Interviewer: The target is a bacterial CdiI immunity protein domain-containing protein, with this sequence: MPYYSEIHYWLSTYCNVGSSDQRAVETFVDCETRERVHSLRTQLYAVSQGKYDEEEFIRQLGRERKNRHGSFQAWAKIMLQWIAQYSRN

The starting nanobody, numbered sequentially along its chain, is: EVQLVESGGGLVQPGGSLRLSCTTSTSSSLVKERGWYRQAPGKQRELVASILSSGRIYYADSMKGRFTISRDNARNTVFLEMNNLTTEDTAVYYCNALVRVSPRYKKAYWGQGTQVTVSS

This is the structural model for those sequences.
Amino acid sequence: MPYYSEIHYWLSTYCNVGSSDQRAVETFVDCETRERVHSLRTQLYAVSQGKYDEEEFIRQLGRERKNRHGSFQAWAKIMLQWIAQYSRN
Amino acid sequence: EVQLVESGGGLVQPGGSLRLSCTTSTSSSLVKERGWYRQAPGKQRELVASILSSGRIYYADSMKGRFTISRDNARNTVFLEMNNLTTEDTAVYYCNALVRVSPRYKKAYWGQGTQVTVSS
């Protein structure tokens, strides 16, 4: 299964300060280059298509994210919507 | 290692005002975002306000209208002006900075916190 380095970077850098996922996405889009935002989008798209290890994602992202959204696929789809929203300047 | 030093906390009566300051040890050109968080006893730490290097500002909904974030990049300092304080604002206030530590990576750094106590 692919290693999602950009998701991991986003989580450790933008989420672990106590921000919500939505705020962390907004900050990421504001603070990172367009190239890096595109890389995160690409990885989230793969997750939205089911291309991830469930046990690894529970360990790294937490079961609460899965429970809140129903699945990591659904979580990734919402993340993609937020990226699109905050990329419209 | 980036160090953040907060100051300006203290005891104030309800309705009073305080101004917090936070100075970072690194150049403002490397700082992508500065923020203020607070943690009251028994509660989770929450974002109060932040300012990006672009100047874009965010306030948590509960703080809108009473708190103002500002910065002085030449002095590597961010400020939080707090007005019309209530006992519910009693907390330790933490400065946070998102700093570019290499061409590809950023890291968040925290200060040690400054106590704000609002009581009669």
């Amino acid at each position: 299964m692919p290693y999602y380095s950009e998701i991991h970077y986003w989580l450790s850098t933008y989420c672990n300060v106590g921000s919500s996922d939505q705020r962390a996405v907004e900050t990421f889009v504001d603070c990172e280059t367009r190239e890096r935002v595109h890389s995160l989008r690409t990885q989230l798209y793969a997750v939205s298509q089911g291309k991830y290890d469930e046990e690894e994602f529970i360990r790294q992202l937490g079961r609460e994210r899965k429970n809140r959204h129903g699945s990591f696929q659904a979580w990734a789809k919402i993340m993609l919507q937020w990226i699109a929203q905050y990329s419209r300047n | 290692e980036v160090q953040l030093v907060e100051s300006g906390g203290g005891l104030v009566q309800p309705g009073g005002s305080l101004r917090l300051s936070c100075t970072t040890s690194t150049s403002s050109s490397l700082v992508k975002e500065r923020g203020w968080y607070r943690q009251a006893p028994g509660k989770q730490r929450e974002l109060v306000a932040s300012i990006l290097s672009s100047g874009r500002i965010y306030y948590a909904d509960s703080m809108k209208g009473r708190f103002t974030i500002s910065r002085d990049n030449a002095r590597n300092t961010v400020f939080l002006e707090m007005n019309n304080l209530t006992t519910e604002d009693t907390a330790v206030y933490y400065c946070n900075a998102l700093v570019r530590v290499s061409p590809r990576y950023k890291k968040a750094y925290w200060g040690q916190g400054t106590q704000v106590t609002v009581s009669s």

Designer: All structures here are modelled, so every effect on binding is a prediction rather than a measurement.

Interviewer: What's K32R/Y58F/L98I likely to do to binding?

Designer: Likely diminish it greatly. In the starting binder, K32 in CDR1 grazes the target's C31, Y58 in CDR2 rests against R23, and L98 in CDR3 packs against Y14 and C31. The substitutions look conservative, yet the variant has no reliable bound pose, and no single mutation can be blamed. The start remains the incumbent.

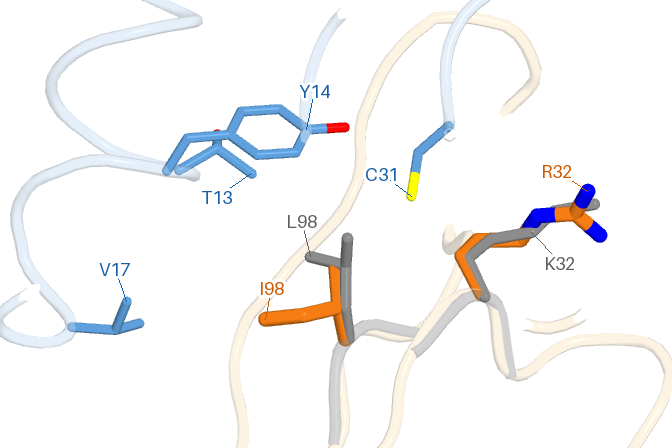
L98I and K32R, laid onto the earlier pose near target T13, Y14, V17 and C31, with old side chains gray, new ones orange and target residues blue. These views use one predicted model apiece and draw its polar contacts as dashes; some don't hold up in repeat predictions, and the text doesn't count them.

Interviewer: Is E33S/S50Y/Y58I predicted to bind worse than the incumbent?

Designer: Yes, far worse. All three original residues meet the target's R23: E33 in CDR1 through a salt bridge, S50 in CDR2 through a hydrogen bond, and Y58 through packing. Changing them together may disrupt the arginine's surroundings, but the variant finds no convincing placement to inspect.

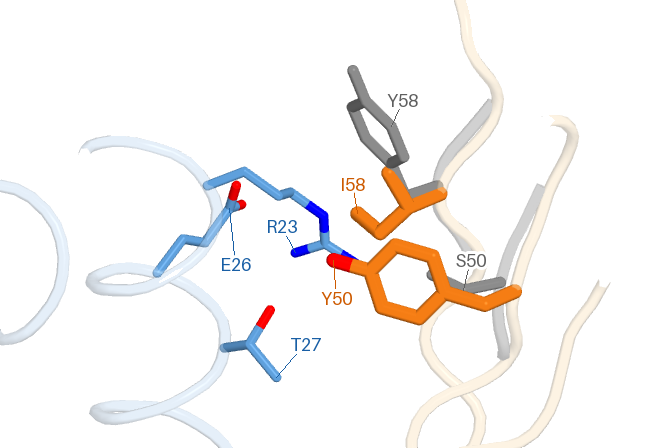
S50Y and Y58I, laid onto the earlier pose near target R23, E26 and T27.

Interviewer: Evaluate A108F: is the prediction better, worse or equivalent?

Designer: Better. The alanine in CDR3 only brushes the target's T13, whereas phenylalanine packs against Y14 and V17. The larger ring probably covers nonpolar surface that a methyl group cannot reach. This variant becomes the incumbent.

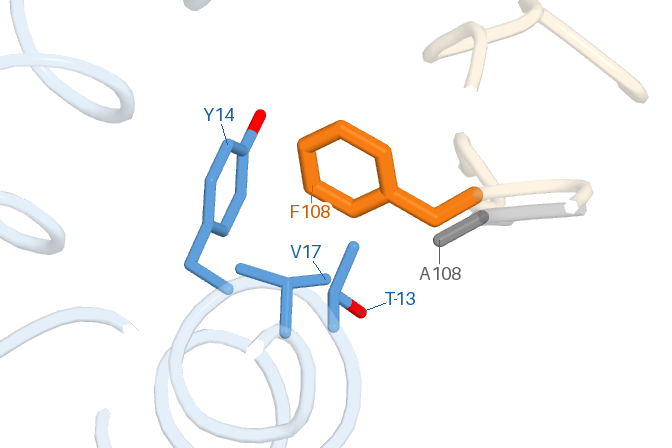
A108F beside target T13, Y14 and V17.

Interviewer: What verdict would you give E33L?

Designer: Favourable; predicted binding goes up. This CDR1 position gives up its salt bridge with the target's R23 and packs against C31 instead. Burying a charge means stripping away its water, so a nonpolar contact may be the better bargain here. The incumbent now carries E33L and A108F.

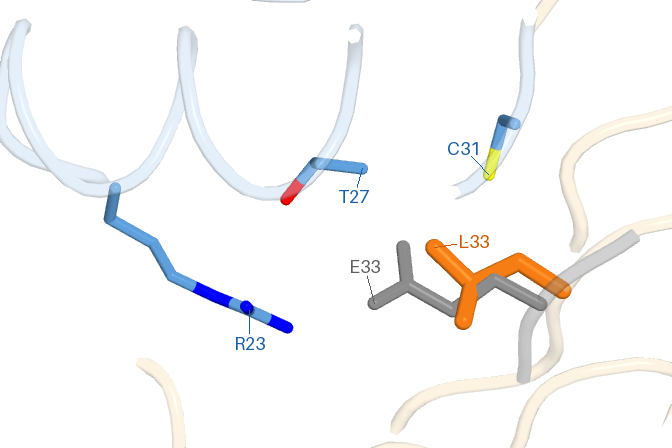
E33L beside target R23, T27 and C31.

Interviewer: What's Y105L likely to do?

Designer: Likely nothing. Tyrosine and leucine at this CDR3 position both lie against the target's Y9, which suggests the contact needs nonpolar bulk but no ring or hydroxyl. The incumbent keeps its tyrosine.

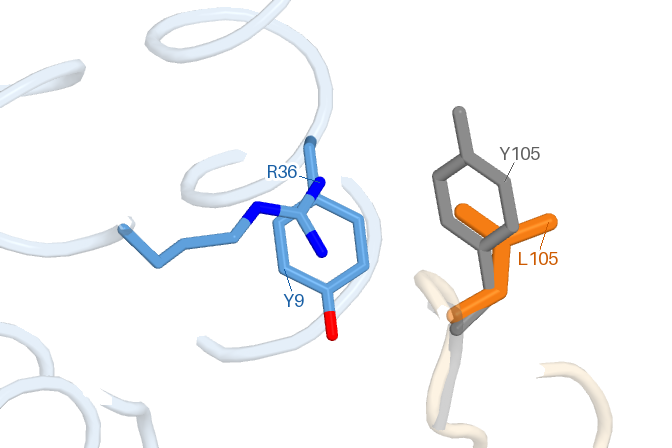
Y105L beside target Y9 and R36.

Interviewer: Is the binder expected to be worse after L52K?

Designer: Yes, worse. The leucine in CDR2 packs against the target's D30. Lysine keeps that contact, and also lies along E26 and forms a salt bridge with it. But the binder loses K32's packing on C31, S50's hydrogen bond to R23 and R56's salt bridge with D30. The new charge pair apparently fails to repay the disturbance, and the incumbent stands.

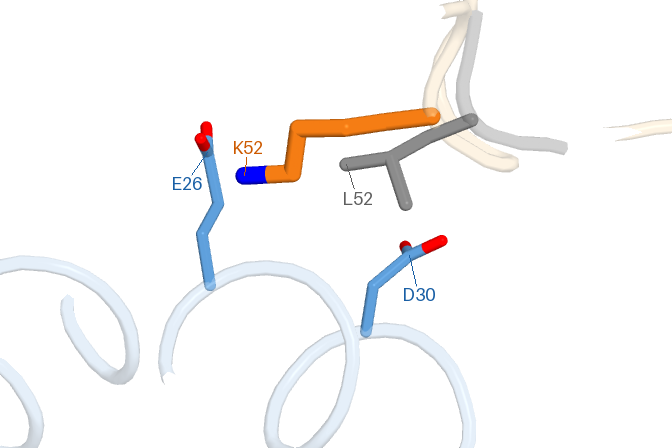
L52K near target E26 and D30, with the old binder laid onto the new pose.

Interviewer: How does L98A rate: better, worse or equivalent?

Designer: Far worse, by prediction. The leucine in CDR3 spans the target's Y14 and C31, and with alanine no dependable pose emerges. Since this is a lone mutation, I infer that leucine's nonpolar bulk anchors the interface. L98 stays.

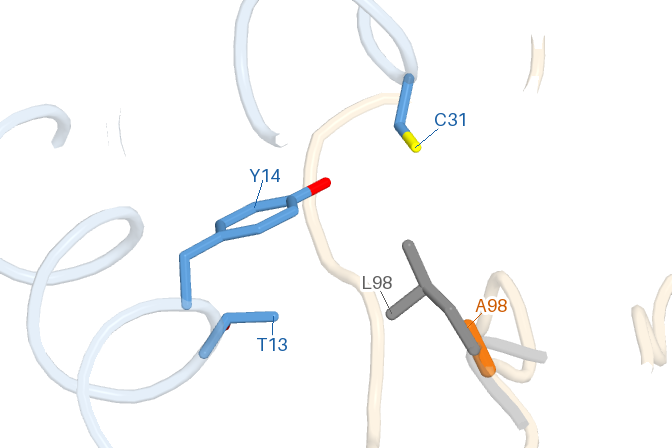
L98A, laid onto the earlier pose near target T13, Y14 and C31.

Interviewer: What's the verdict on L52K/R56K/K106H?

Designer: Strongly unfavourable; modelled binding falls a long way. K52 again pairs with the target's E26 and packs on D30, but position 56 in CDR2 loses its salt bridge with D30 and only skims E26. In CDR3, H106 keeps the backbone hydrogen bond to Y9, drops the bond to C31's backbone, and replaces the salt bridge to E32 with a hydrogen bond.

The binder also loses S50's bond to R23 and R104's salt bridge with E6. L52K is already unfavourable alone, and the further loss can't be divided between the other mutations. None is kept.

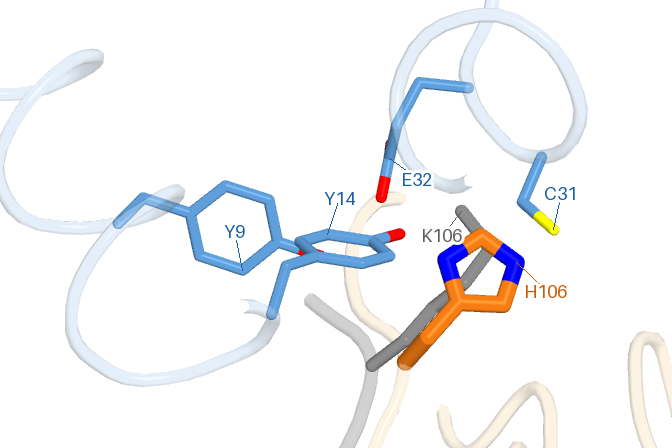
K106H beside target Y9, Y14, C31 and E32.

Interviewer: What effect is F108Y likely to have?

Designer: Likely next to none. Phenylalanine packs against the target's Y14 and V17, while tyrosine holds on to V17 alone. Either ring seems adequate, with no evident benefit from the hydroxyl, so F108 remains.

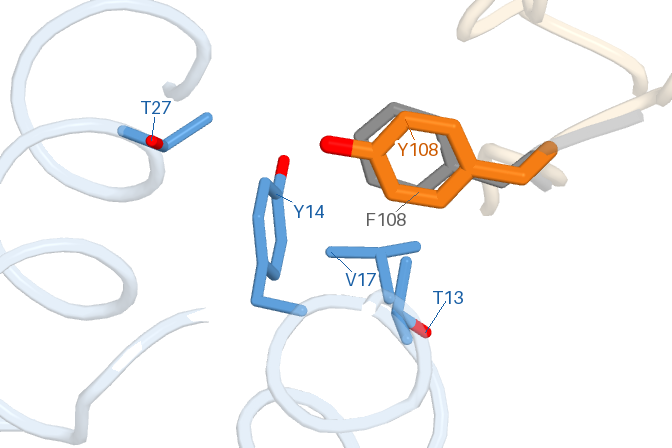
F108Y beside target T13, Y14, V17 and T27.

Interviewer: Does Y58F make for a worse binder than the incumbent?

Designer: No, it's predicted to bind about the same. Both rings rest against the target's R23, so the hydroxyl looks dispensable. That points suspicion for the first variant's loss toward K32R or L98I, although the background has since changed. We keep Y58.

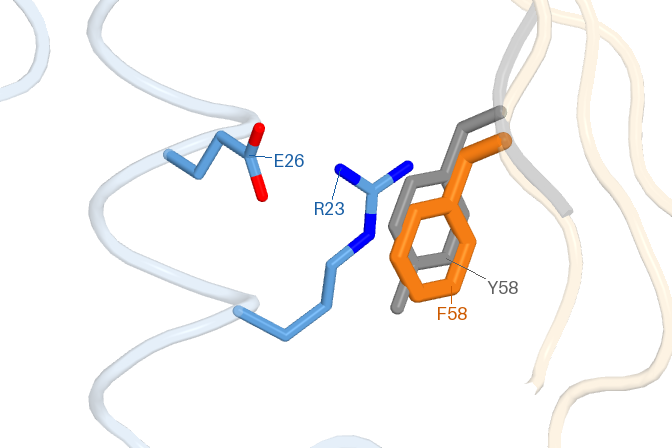
Y58F beside target R23 and E26.

Interviewer: Evaluate K106I: better, worse or equivalent?

Designer: Worse, in the model. Lysine forms a salt bridge with the target's E32 and a hydrogen bond to C31's backbone. Isoleucine can make neither, though it packs on C31 and keeps the backbone bond to Y9. The binder's Y37 also loses its packing on V17, and L98 its packing on C31. This position probably needs a polar partner for E32, so the mutation is dropped.

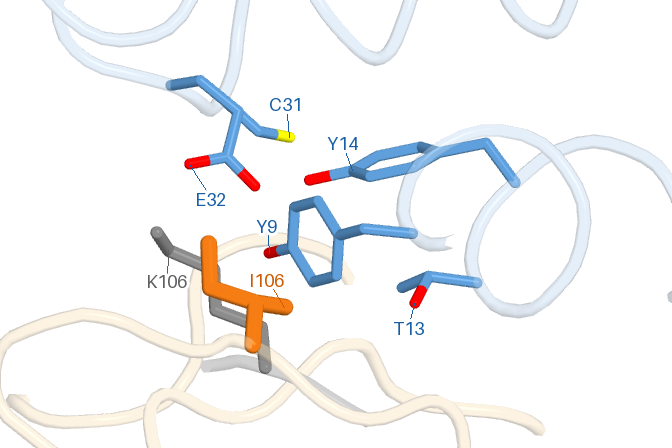
K106I beside target Y9, T13, Y14, C31 and E32.

Interviewer: What verdict does K32W/L52Y/R104Y get?

Designer: Unfavourable; predicted binding goes down. Position 32 loses its packing on the target's C31, with tryptophan finding no lasting partner. Y52 packs against E26 and D30 and hydrogen-bonds to E26. In CDR3, Y104 keeps the backbone bond to R36 and removes a positive charge from its vicinity, but forfeits the salt bridge with E6.

Elsewhere, the binder's R34 gains a salt bridge with D30 and packing on C31, and S53 gains a backbone bond to D30. S50 loses its bond to R23, and R56 its bridge to D30. These mixed changes single out no cause, and the incumbent holds.

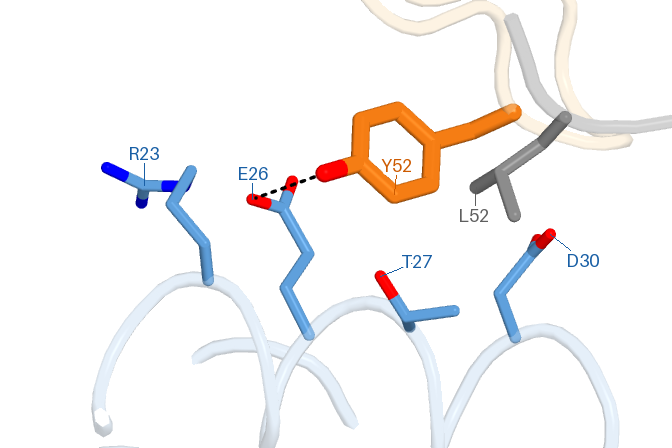
L52Y near target R23, E26, T27 and D30, with the old binder laid onto the new pose.

Interviewer: What's N96D likely to do to binding?

Designer: Likely diminish it sharply. The asparagine at the base of CDR3 lightly touches the target's V17, and aspartate makes no persistent contact. The binder's R34 gains a salt bridge with D30, L47 a backbone bond with G18, and L52 packing on E26, while the K32–C31, S50–R23 and R56–D30 contacts disappear. A charge beside a nonpolar patch may be costly, but the contacts alone don't explain so large a drop. N96 stays.

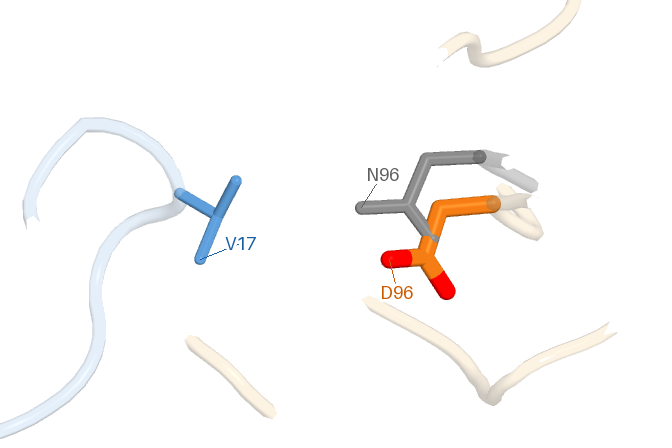
N96D beside target V17.

Interviewer: Is K32S/L52G/K106H predicted to be worse than the incumbent?

Designer: No, it's predicted to bind better. S32 lets go of the target's C31, and G52 scarcely reaches D30. H106 gives up lysine's salt bridge with E32 and bond to C31's backbone, but hydrogen-bonds to both E32 and Y9 while retaining the backbone bond to Y9.

The binder's R34 takes over from R56 in pairing with D30, and S50 loses its bond to R23. Framework residue L47 gains a backbone-to-backbone bond with G18 and packs on S19. Smaller side chains may let the binder settle more comfortably, but the R34–D30 and L47–G18 contacts also appear with N96D, so they can't be the whole explanation. Credit goes to the three mutations jointly, and all enter the incumbent.

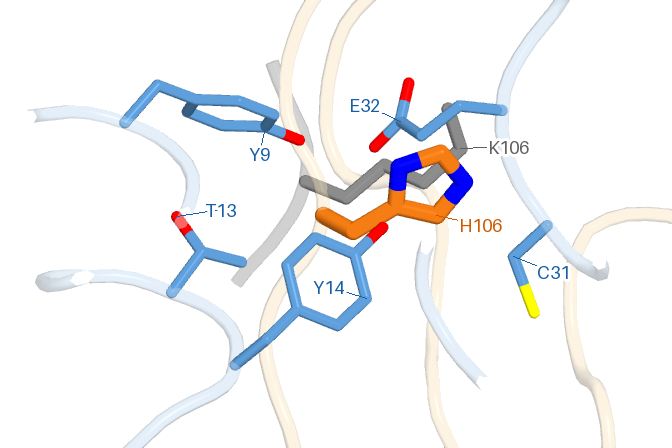
K106H beside target Y9, T13, Y14, C31 and E32.

Interviewer: How does S54D rate: better, worse or equivalent?

Designer: Far worse, by prediction. This CDR2 serine sits just within reach of the target's D30, and the aspartate variant has no trustworthy pose. Repulsion between neighbouring carboxylates is a plausible cause. The serine is retained.

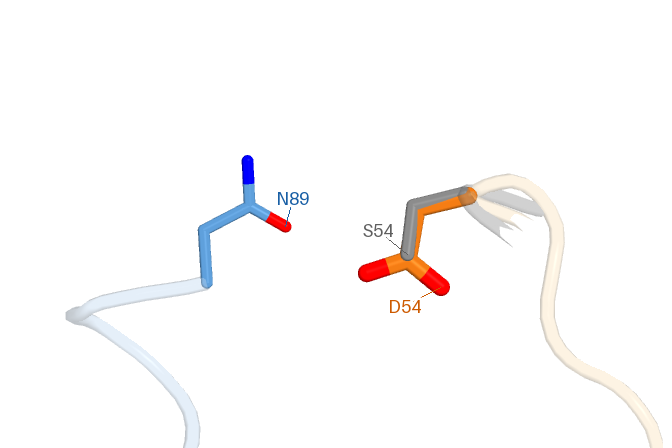
S54D, laid onto the earlier pose with target N89 shown.

Interviewer: What's the verdict on Y105L in this incumbent?

Designer: Neutral; predicted binding is flat. Leucine again takes over tyrosine's packing against the target's Y9, even with histidine now next door. The incumbent is unchanged.

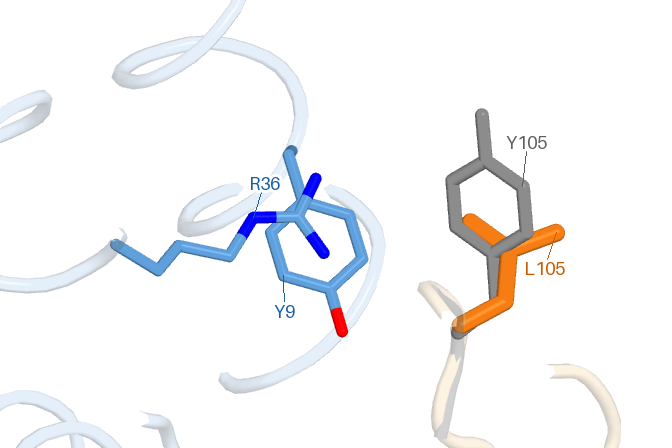
Y105L beside target Y9 and R36.

Interviewer: Which design comes out best overall?

Designer: The one carrying K32S/E33L/L52G/K106H/A108F, which has a confidently modelled interface and is predicted to bind far better than the start. Its sequence is: EVQLVESGGGLVQPGGSLRLSCTTSTSSSLVSLRGWYRQAPGKQRELVASIGSSGRIYYADSMKGRFTISRDNARNTVFLEMNNLTTEDTAVYYCNALVRVSPRYHKFYWGQGTQVTVSS

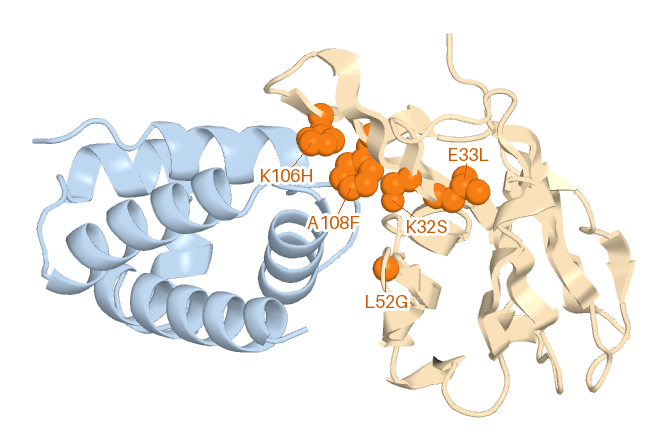
The whole final complex, with the target pale blue, the binder pale orange and side chains that differ from the start as orange spheres.

Interviewer: What does this target want from a binder?

Designer: The predictions favour nonpolar cover for the target's Y14, V17 and C31. That means leucine at binder position 98 and an aromatic ring at 108, with framework Y37 and W110 also against V17. Leucine is preferred to glutamate at 33. Framework R45 and L47 add hydrogen bonds to the backbone of V17 and G18. The target's Y9 accepts tyrosine or leucine at 105, and its R23 accepts either tyrosine or phenylalanine at 58.

The target's acidic residues are met by basic or polar partners: binder R34 and S53 at D30, R56 at E26, R104 at E6, and a hydrogen-bonding side chain at 106 for E32. Histidine there is favoured in combination with small residues at 32 and 52.

The predictions argue against shrinking L98 to alanine, placing aspartate at 54 or 96, or putting isoleucine at 106. They also disfavour lysine at 52, where a new salt bridge comes at the expense of the contacts around it.